The target is protein-L-isoaspartate O-methyltransferase.

Target sequence: MEDSYLHKGLRRKLIKILRDKGIQDELVLQAIDRVPRHIFLDNAFLEHAYQDKAFPIGDGQTISQPYTVASQTSLLKLSPGMKVLEIGTGSGYQCSVLLEMGVNVFTIEYHKSLFEKSKKMLQSLGYKAQFFCGDGSEGLARFGPYDRILATAGAPYVPQKLLEQLKVGGILVIPVGDQKTQKMLRLTKVTEKEITQEECGDFRFVPLVGKDGWNAKTNKL

Starting binder sequence: MWEVTIITKKGRKYRFRLTDEELKQFLRSFPFDSKKGKGKSKKLSELSRLMKDFKALTIREIR

In silico complex, binder last:
Amino acid sequence: MEDSYLHKGLRRKLIKILRDKGIQDELVLQAIDRVPRHIFLDNAFLEHAYQDKAFPIGDGQTISQPYTVASQTSLLKLSPGMKVLEIGTGSGYQCSVLLEMGVNVFTIEYHKSLFEKSKKMLQSLGYKAQFFCGDGSEGLARFGPYDRILATAGAPYVPQKLLEQLKVGGILVIPVGDQKTQKMLRLTKVTEKEITQEECGDFRFVPLVGKDGWNAKTNKL
Amino acid sequence: MWEVTIITKKGRKYRFRLTDEELKQFLRSFPFDSKKGKGKSKKLSELSRLMKDFKALTIREIR
């Protein structure tokens, strides 16, 4: 699938919409402008690819709204060369935006089918990340600690293993709440002995499944 | 031992001292409280109430 001049034009219009909605991080906006979002969508949604909306991608999962992606990426305060853990690879769209920010991405996906699809998709686009399939609620300690950790699925609480896997000065961005709405939290490891936590607004995400997340059977209402 | 400082959206500041176990229980209940009042101390119940209107918090290990 190509990234035509028409797609690029629609994507620039999306960038203007995100800026008008209050996204001020121009490096994040430039990263979003470089990622061909339409390639990540099901054929049924291609005509709507650059609307500021979330869309289904299979397995009960969604590709996040561009505003949500821009907001989360901005909250991370990324710099090139940072080591970043993404929990919930999903379609791979958020991962691609992180990669366009010049960071080194480790990404973990609970659902094997999404893991295989997103890995193949990003590799076909020439993106290089380290892909894992498993319980992301426990992080990925083998390759830690990380400069930044991002969760793209809603957790019932902040998993302690994610905080343990942050470097001092590191930032975790994670939506936490019930199954209807979550608060976006930004946690900073100020020292080995001090963590700050900020509430950054209300959002809706698919559930983070795992030992320190939702149980797919017992947590469904 | 942990010191938890909460700043509410109205700007009021509250401070609590928690054991390791109390901190673990607090973090697993926030913001989703599975059972109200059951098995919680009065300290943890008060902390949970304040978190309904929190803007920021600081968690710091103390001696």

Nothing here was measured: every structure and every effect on binding is a model's prediction.

The first variant, F54H+L57M, was predicted to bind better than the starting design, which could not be placed on the target with confidence. The binder's His54, in a loop, hydrogen-bonded to the target's Gln197 and packed against Glu199. Met57, in the binder's third strand, lay against Gln197 and formed a backbone hydrogen bond with it. Histidine can hydrogen-bond where phenylalanine cannot, which may suit this polar target strand, but the swaps came together and neither can take the credit alone. This variant became the running best.

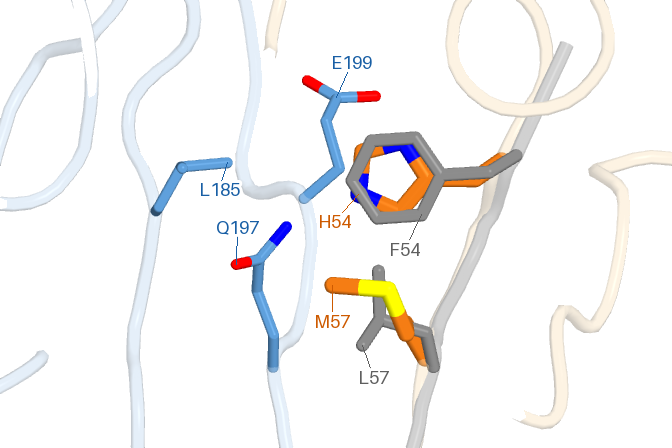
F54H+L57M near the target's Leu185, Gln197 and Glu199, with old side chains in gray, new ones in orange and target residues in blue. Throughout, dashed lines are the polar contacts of just the one model drawn; some don't hold up in repeat predictions, and the text doesn't count them.

K9E+L27V+E61D was computed to be strongly unfavorable. The binder's Lys9 had formed a salt bridge with the target's Glu199, despite the like charge of Lys183 nearby. Leu27, in the first helix, had only grazed Tyr157, Val158 and Gln160 of the target, while Glu61, in the third strand, had packed on Lys193 and bonded to its backbone. The variant had no reliable pose. Putting a negative charge beside Glu199 is a plausible cause, though the other swaps may have contributed.

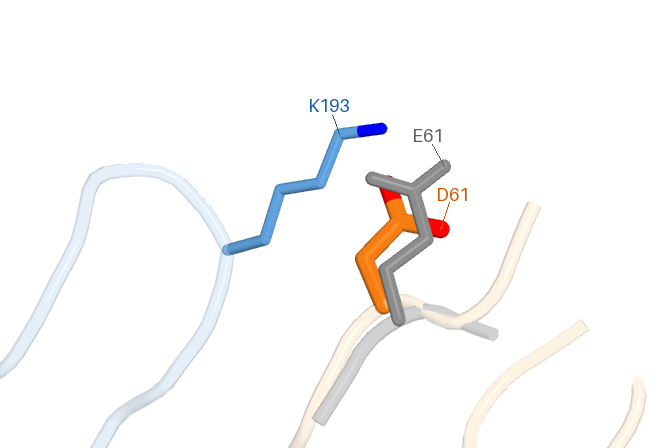
E61D beside the target's Lys193.

R28E+F32P+E61R was also predicted to bind far worse. Arg28, in the binder's first helix, had rested on the target's Tyr157, hydrogen-bonded to it and made a salt bridge with Asp212. The loop residue Phe32 had packed against the target's Pro156 and Leu221. These swaps removed an aromatic ring and set like charges against both Asp212 and Lys193, so any of them could explain why no dependable pose remained.

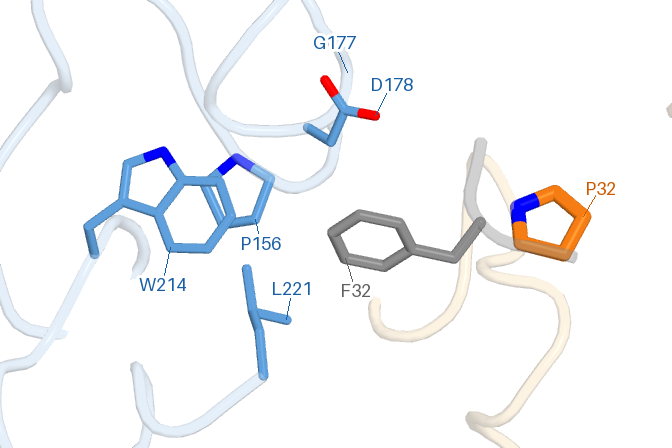
F32P with the target's Pro156, Gly177, Asp178, Trp214 and Leu221.

For K55W+E61R, the predicted effect was strongly negative, and the binder's placement became uncertain. Its Lys55 and Glu61 had made backbone hydrogen bonds with the target's Glu199 and Lys193, at opposite ends of a stretch of paired strands. Such bonds do not require a particular side chain, but the original charges complemented their neighbors on the target, and losing that match may have mattered.

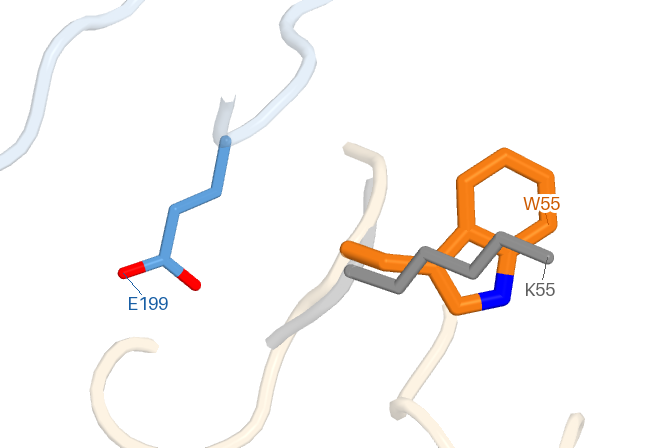
K55W beside the target's Glu199.

M57Y alone was predicted to destabilize the complex severely. The binder's Met57 had packed on the target's Gln197 and paired with its backbone, whereas the tyrosine variant could not be positioned reliably. A rigid ring may fit poorly in a space where a flexible, unbranched chain can adjust.

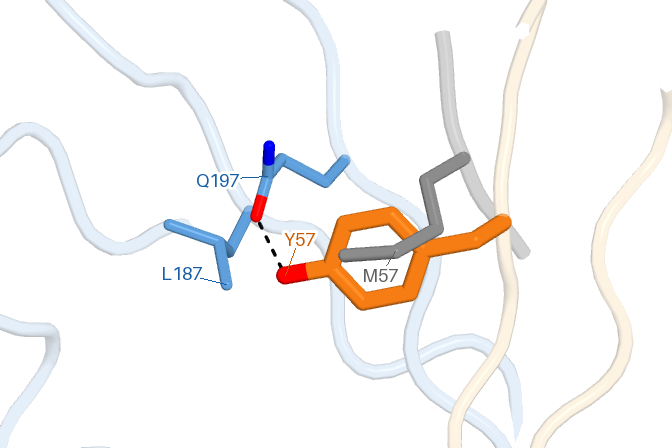
M57Y near the target's Leu187 and Gln197.

P31A+K55E was a much poorer predicted binder, again without a trustworthy pose. Pro31, in a binder loop, had packed against the target's Val176 and Gly177, and alanine would make that loop less rigid. Glutamate at position 55 would bring a negative charge close to the target's Glu199. The variant could not distinguish these explanations.

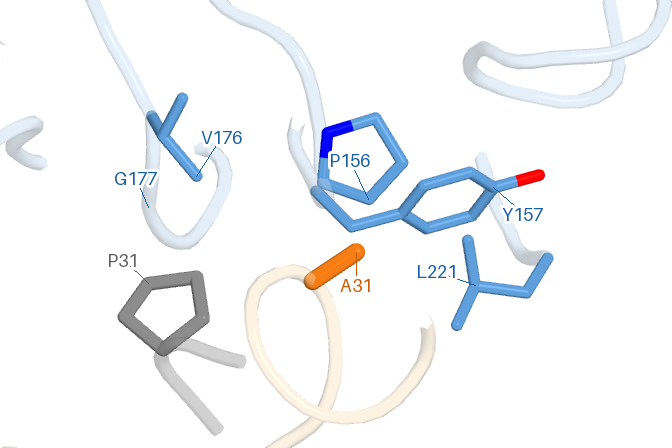
P31A, with the variant laid onto the earlier design's pose, near the target's Pro156, Tyr157, Val176, Gly177 and Leu221.

F30Y+M51L+R60D was computed to be highly unfavorable. The binder's loop residue Phe30 had lightly touched the target's Pro156, Tyr157, Val176, Leu185 and Gln197, and Met51, in the second helix, had just reached Gln197. Arg60, in the third strand, had packed on the target's Glu194. An aspartate there might be repelled, but with the pose now uncertain, the blame could not be assigned.

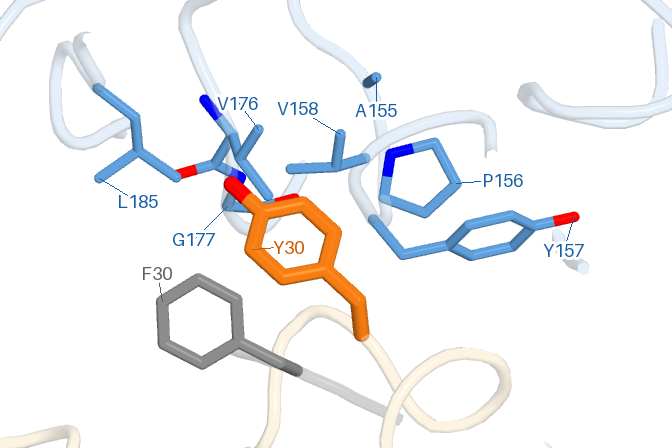
F30Y, with the variant laid onto the earlier design's pose, among the target's Ala155, Pro156, Tyr157, Val158, Val176, Gly177 and Leu185.

R28V was predicted to bind worse. The binder's Val28 only brushed the target's Tyr157, and both the hydrogen bond to that residue and the salt bridge to Asp212 were gone. Because this swap stood alone, it gave direct evidence for keeping arginine, whose length and positive charge probably both count here.

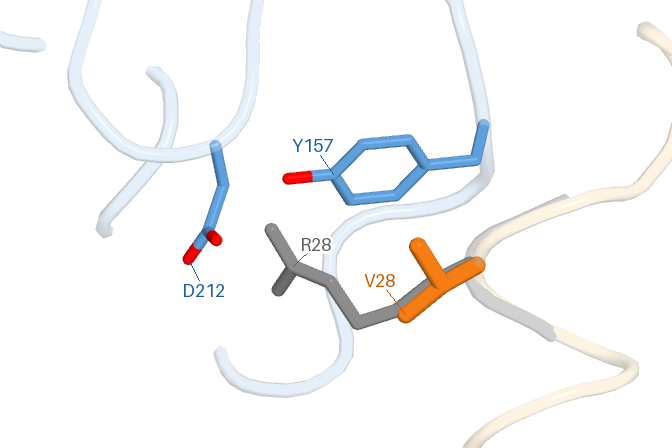
R28V near the target's Tyr157 and Asp212.

The predicted effect of K9H+M57H+I59V was sharply negative, and no convincing pose emerged. The binder's Ile59 had formed a backbone hydrogen bond with the target's Ile195, which valine could in principle keep. However, the variant also gave up the lysine that paired with the target's Glu199 and put a ring at position 57. The result agreed with M57Y without isolating a cause.

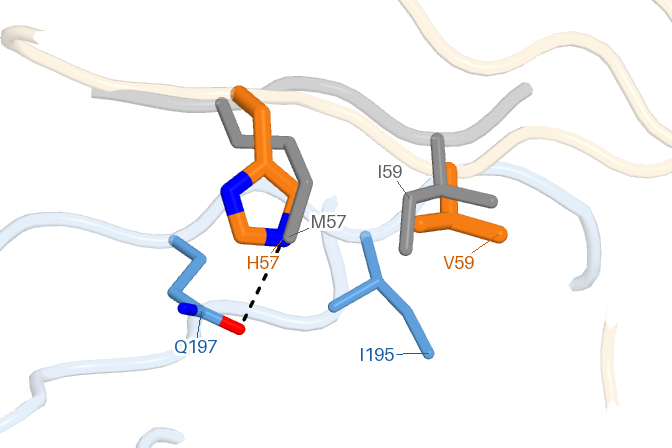
M57H+I59V alongside the target's Ile195 and Gln197.

L27Q was predicted to bind far better. Where the binder's Leu27 had made only glancing contact with the target's Tyr157, Val158 and Gln160, Gln27 packed against Gln160. A polar amide may be a more natural neighbor for that glutamine than leucine's branched hydrocarbon, although this modest change in contacts does not fully explain so large a gain. The swap was carried forward into the running best.

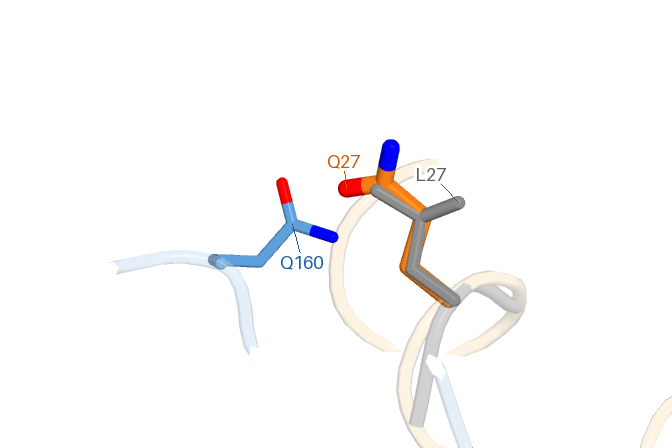
L27Q beside the target's Gln160.

F30L left predicted binding about the same. In the running best, the binder's Phe30 packed on the target's Pro156, and leucine did likewise. That contact apparently did not need an aromatic ring. The swap was not kept.

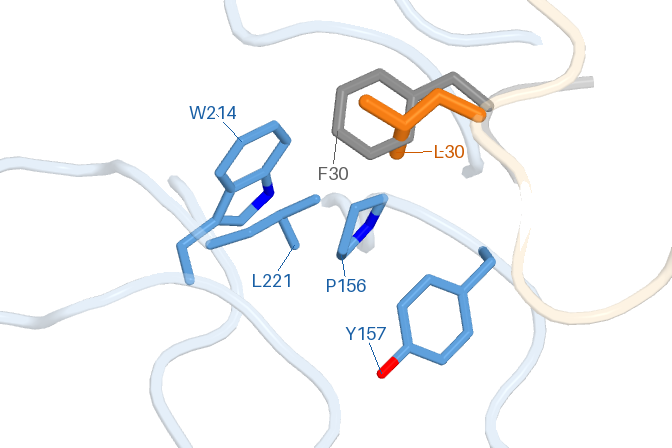
F30L near the target's Pro156, Tyr157, Trp214 and Leu221.

K35E+T58I was computed to be roughly neutral and was not carried forward. Position 35, in a binder loop, had no consistent contact with the target with either charge. In the third strand, Ile58 packed against the target's Glu194 and Thr196 just as Thr58 had. Threonine and isoleucine both branch near the backbone and suit strands, which may explain the tolerance.

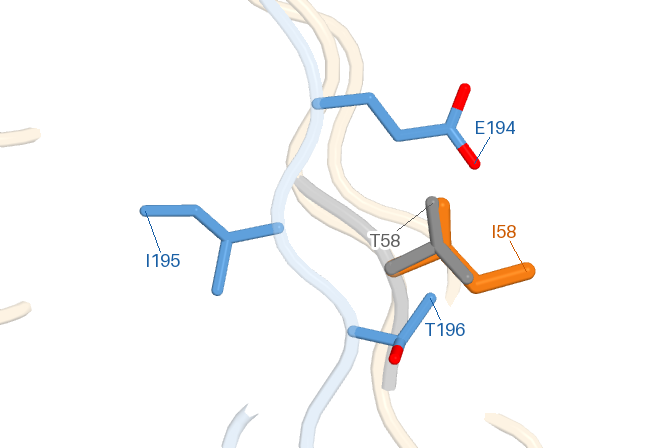
T58I alongside the target's Glu194, Ile195 and Thr196.

P31K+R60Q was predicted to destabilize the complex greatly. The binder's Pro31 had by now been only in light contact with the target's Pro156 and Val176, while Lys31 packed on Pro156 and Leu221. Gln60 still lay against the target's Glu194, and the binder's Gln27 exchanged its packing on Gln160 for a hydrogen bond. These contacts do not explain the loss. Proline's rigidity or arginine's charge may have been important, since either can help without adding contacts.

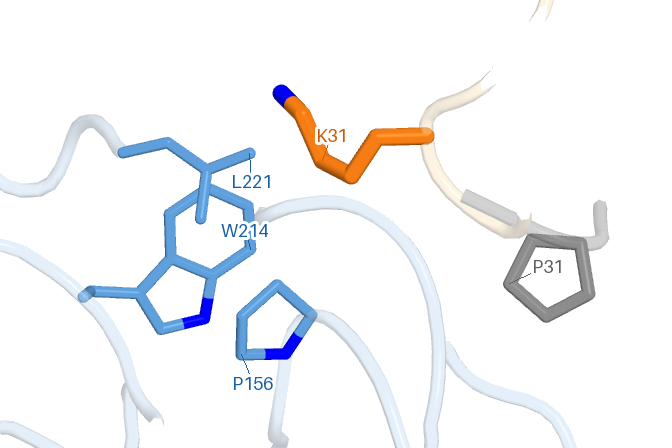
P31K, with the old binder laid onto the new pose, near the target's Pro156, Trp214 and Leu221.

K10S+F30N+T58I was a better predicted binder. The binder's Asn30 kept the packing that phenylalanine had made on the target's Pro156 and added hydrogen bonds to the backbone of Pro156 and Gly177. A short amide is well suited to meeting exposed backbone groups in a loop. Loop position 10 had no persistent target contact before or after, and Ile58 retained the packing on Glu194 and Thr196. Asn30 is therefore the likeliest source of the gain, though it was never tried alone. All three swaps entered the running best.

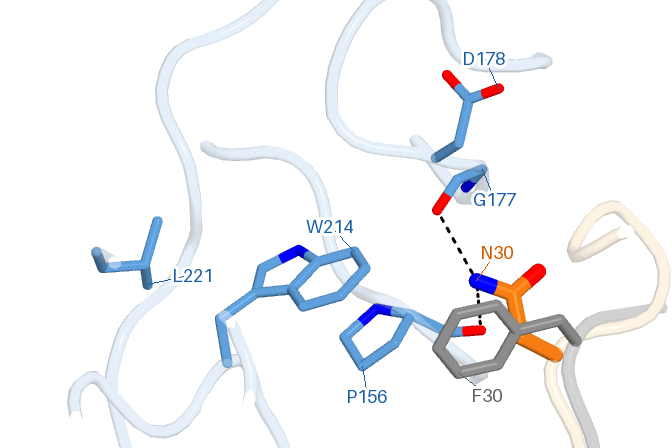
F30N among the target's Pro156, Gly177, Asp178, Trp214 and Leu221.

K9L was computed to be unfavorable. The binder's Leu9 made no lasting contact with the target, so the salt bridge to Glu199 disappeared along with the like-charge encounter with Lys183. The attraction seems to have outweighed the repulsion, which fits the poor predictions for the variants carrying glutamate or histidine here.

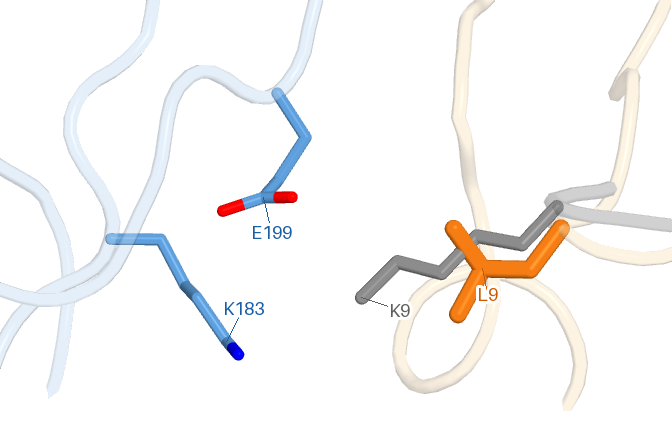
K9L near the target's Lys183 and Glu199.

S45A+A56R+R63D made little difference to predicted binding and was not kept. Binder positions 45, in the second helix, and 63, at the chain's end, had no regular contact with the target in either form. Arg56, in the third strand, only skimmed the target's Gln197 and Glu198, as alanine had. Placing a positive charge near a glutamate did not produce a salt bridge here.

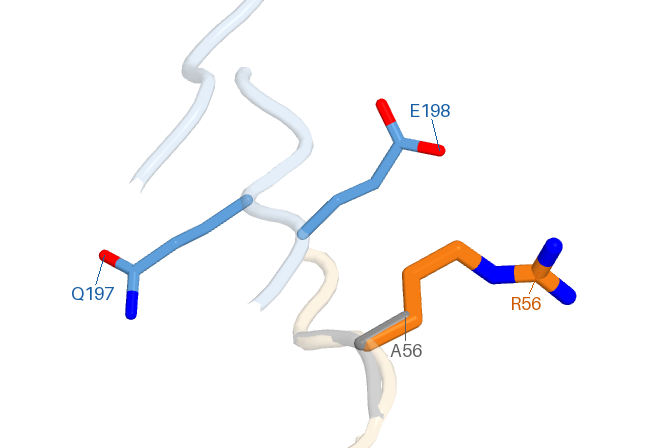
A56R near the target's Gln197 and Glu198.

The best design overall combined K10S+L27Q+F30N+F54H+L57M+T58I. It was predicted to bind far better than the starting design, with a confidently modelled interface.

Final binder sequence: MWEVTIITKSGRKYRFRLTDEELKQFQRSNPFDSKKGKGKSKKLSELSRLMKDHKAMIIREIR

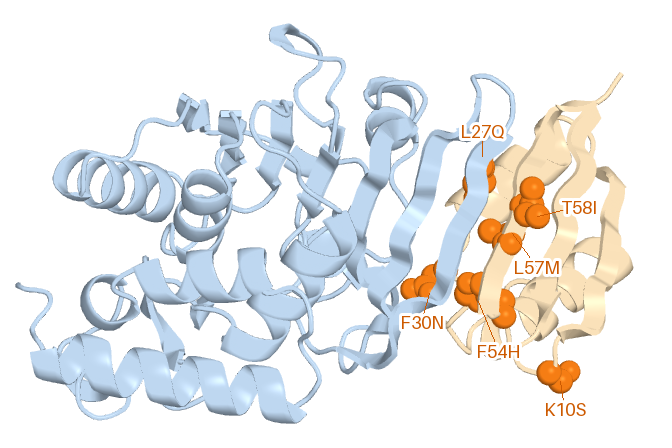
The whole final complex, with the target in pale blue, the binder in pale orange and side chains that differ from the start as orange spheres.

The predictions favor a binder that lays a strand along the target from Lys193 to Glu199. Backbone hydrogen bonds joined the binder's Lys55, Met57, Ile59 and Glu61 to the target's Glu199, Gln197, Ile195 and Lys193, respectively. Along this edge, the favored side chains were a flexible methionine at 57, a hydrogen-bonding histidine at 54, and either threonine or isoleucine at 58. Complementary charges also appeared to help: Lys9 and Lys55 near the target's Glu199, Arg60 near Glu194, and Glu61 near Lys193. Of these, only Lys9 was tested alone.

The binder's first helix and the following loop supplied the rest of the interface. Here the predictions favor glutamine at 27 against the target's Gln160, arginine at 28 for Asp212 and, less certainly, asparagine at 30 for the backbone of Pro156 and Gly177. The best design also retained Pro31 and Phe32, the latter now packing on the target's Val176, Gly177 and Lys183.

The clearest things to avoid, by these predictions, are tyrosine at binder position 57 and the loss of the positive side chains at 9 and 28. Replacing Pro31 or placing like charges against the target's charged strand residues also looks risky, although that evidence came only from combined swaps.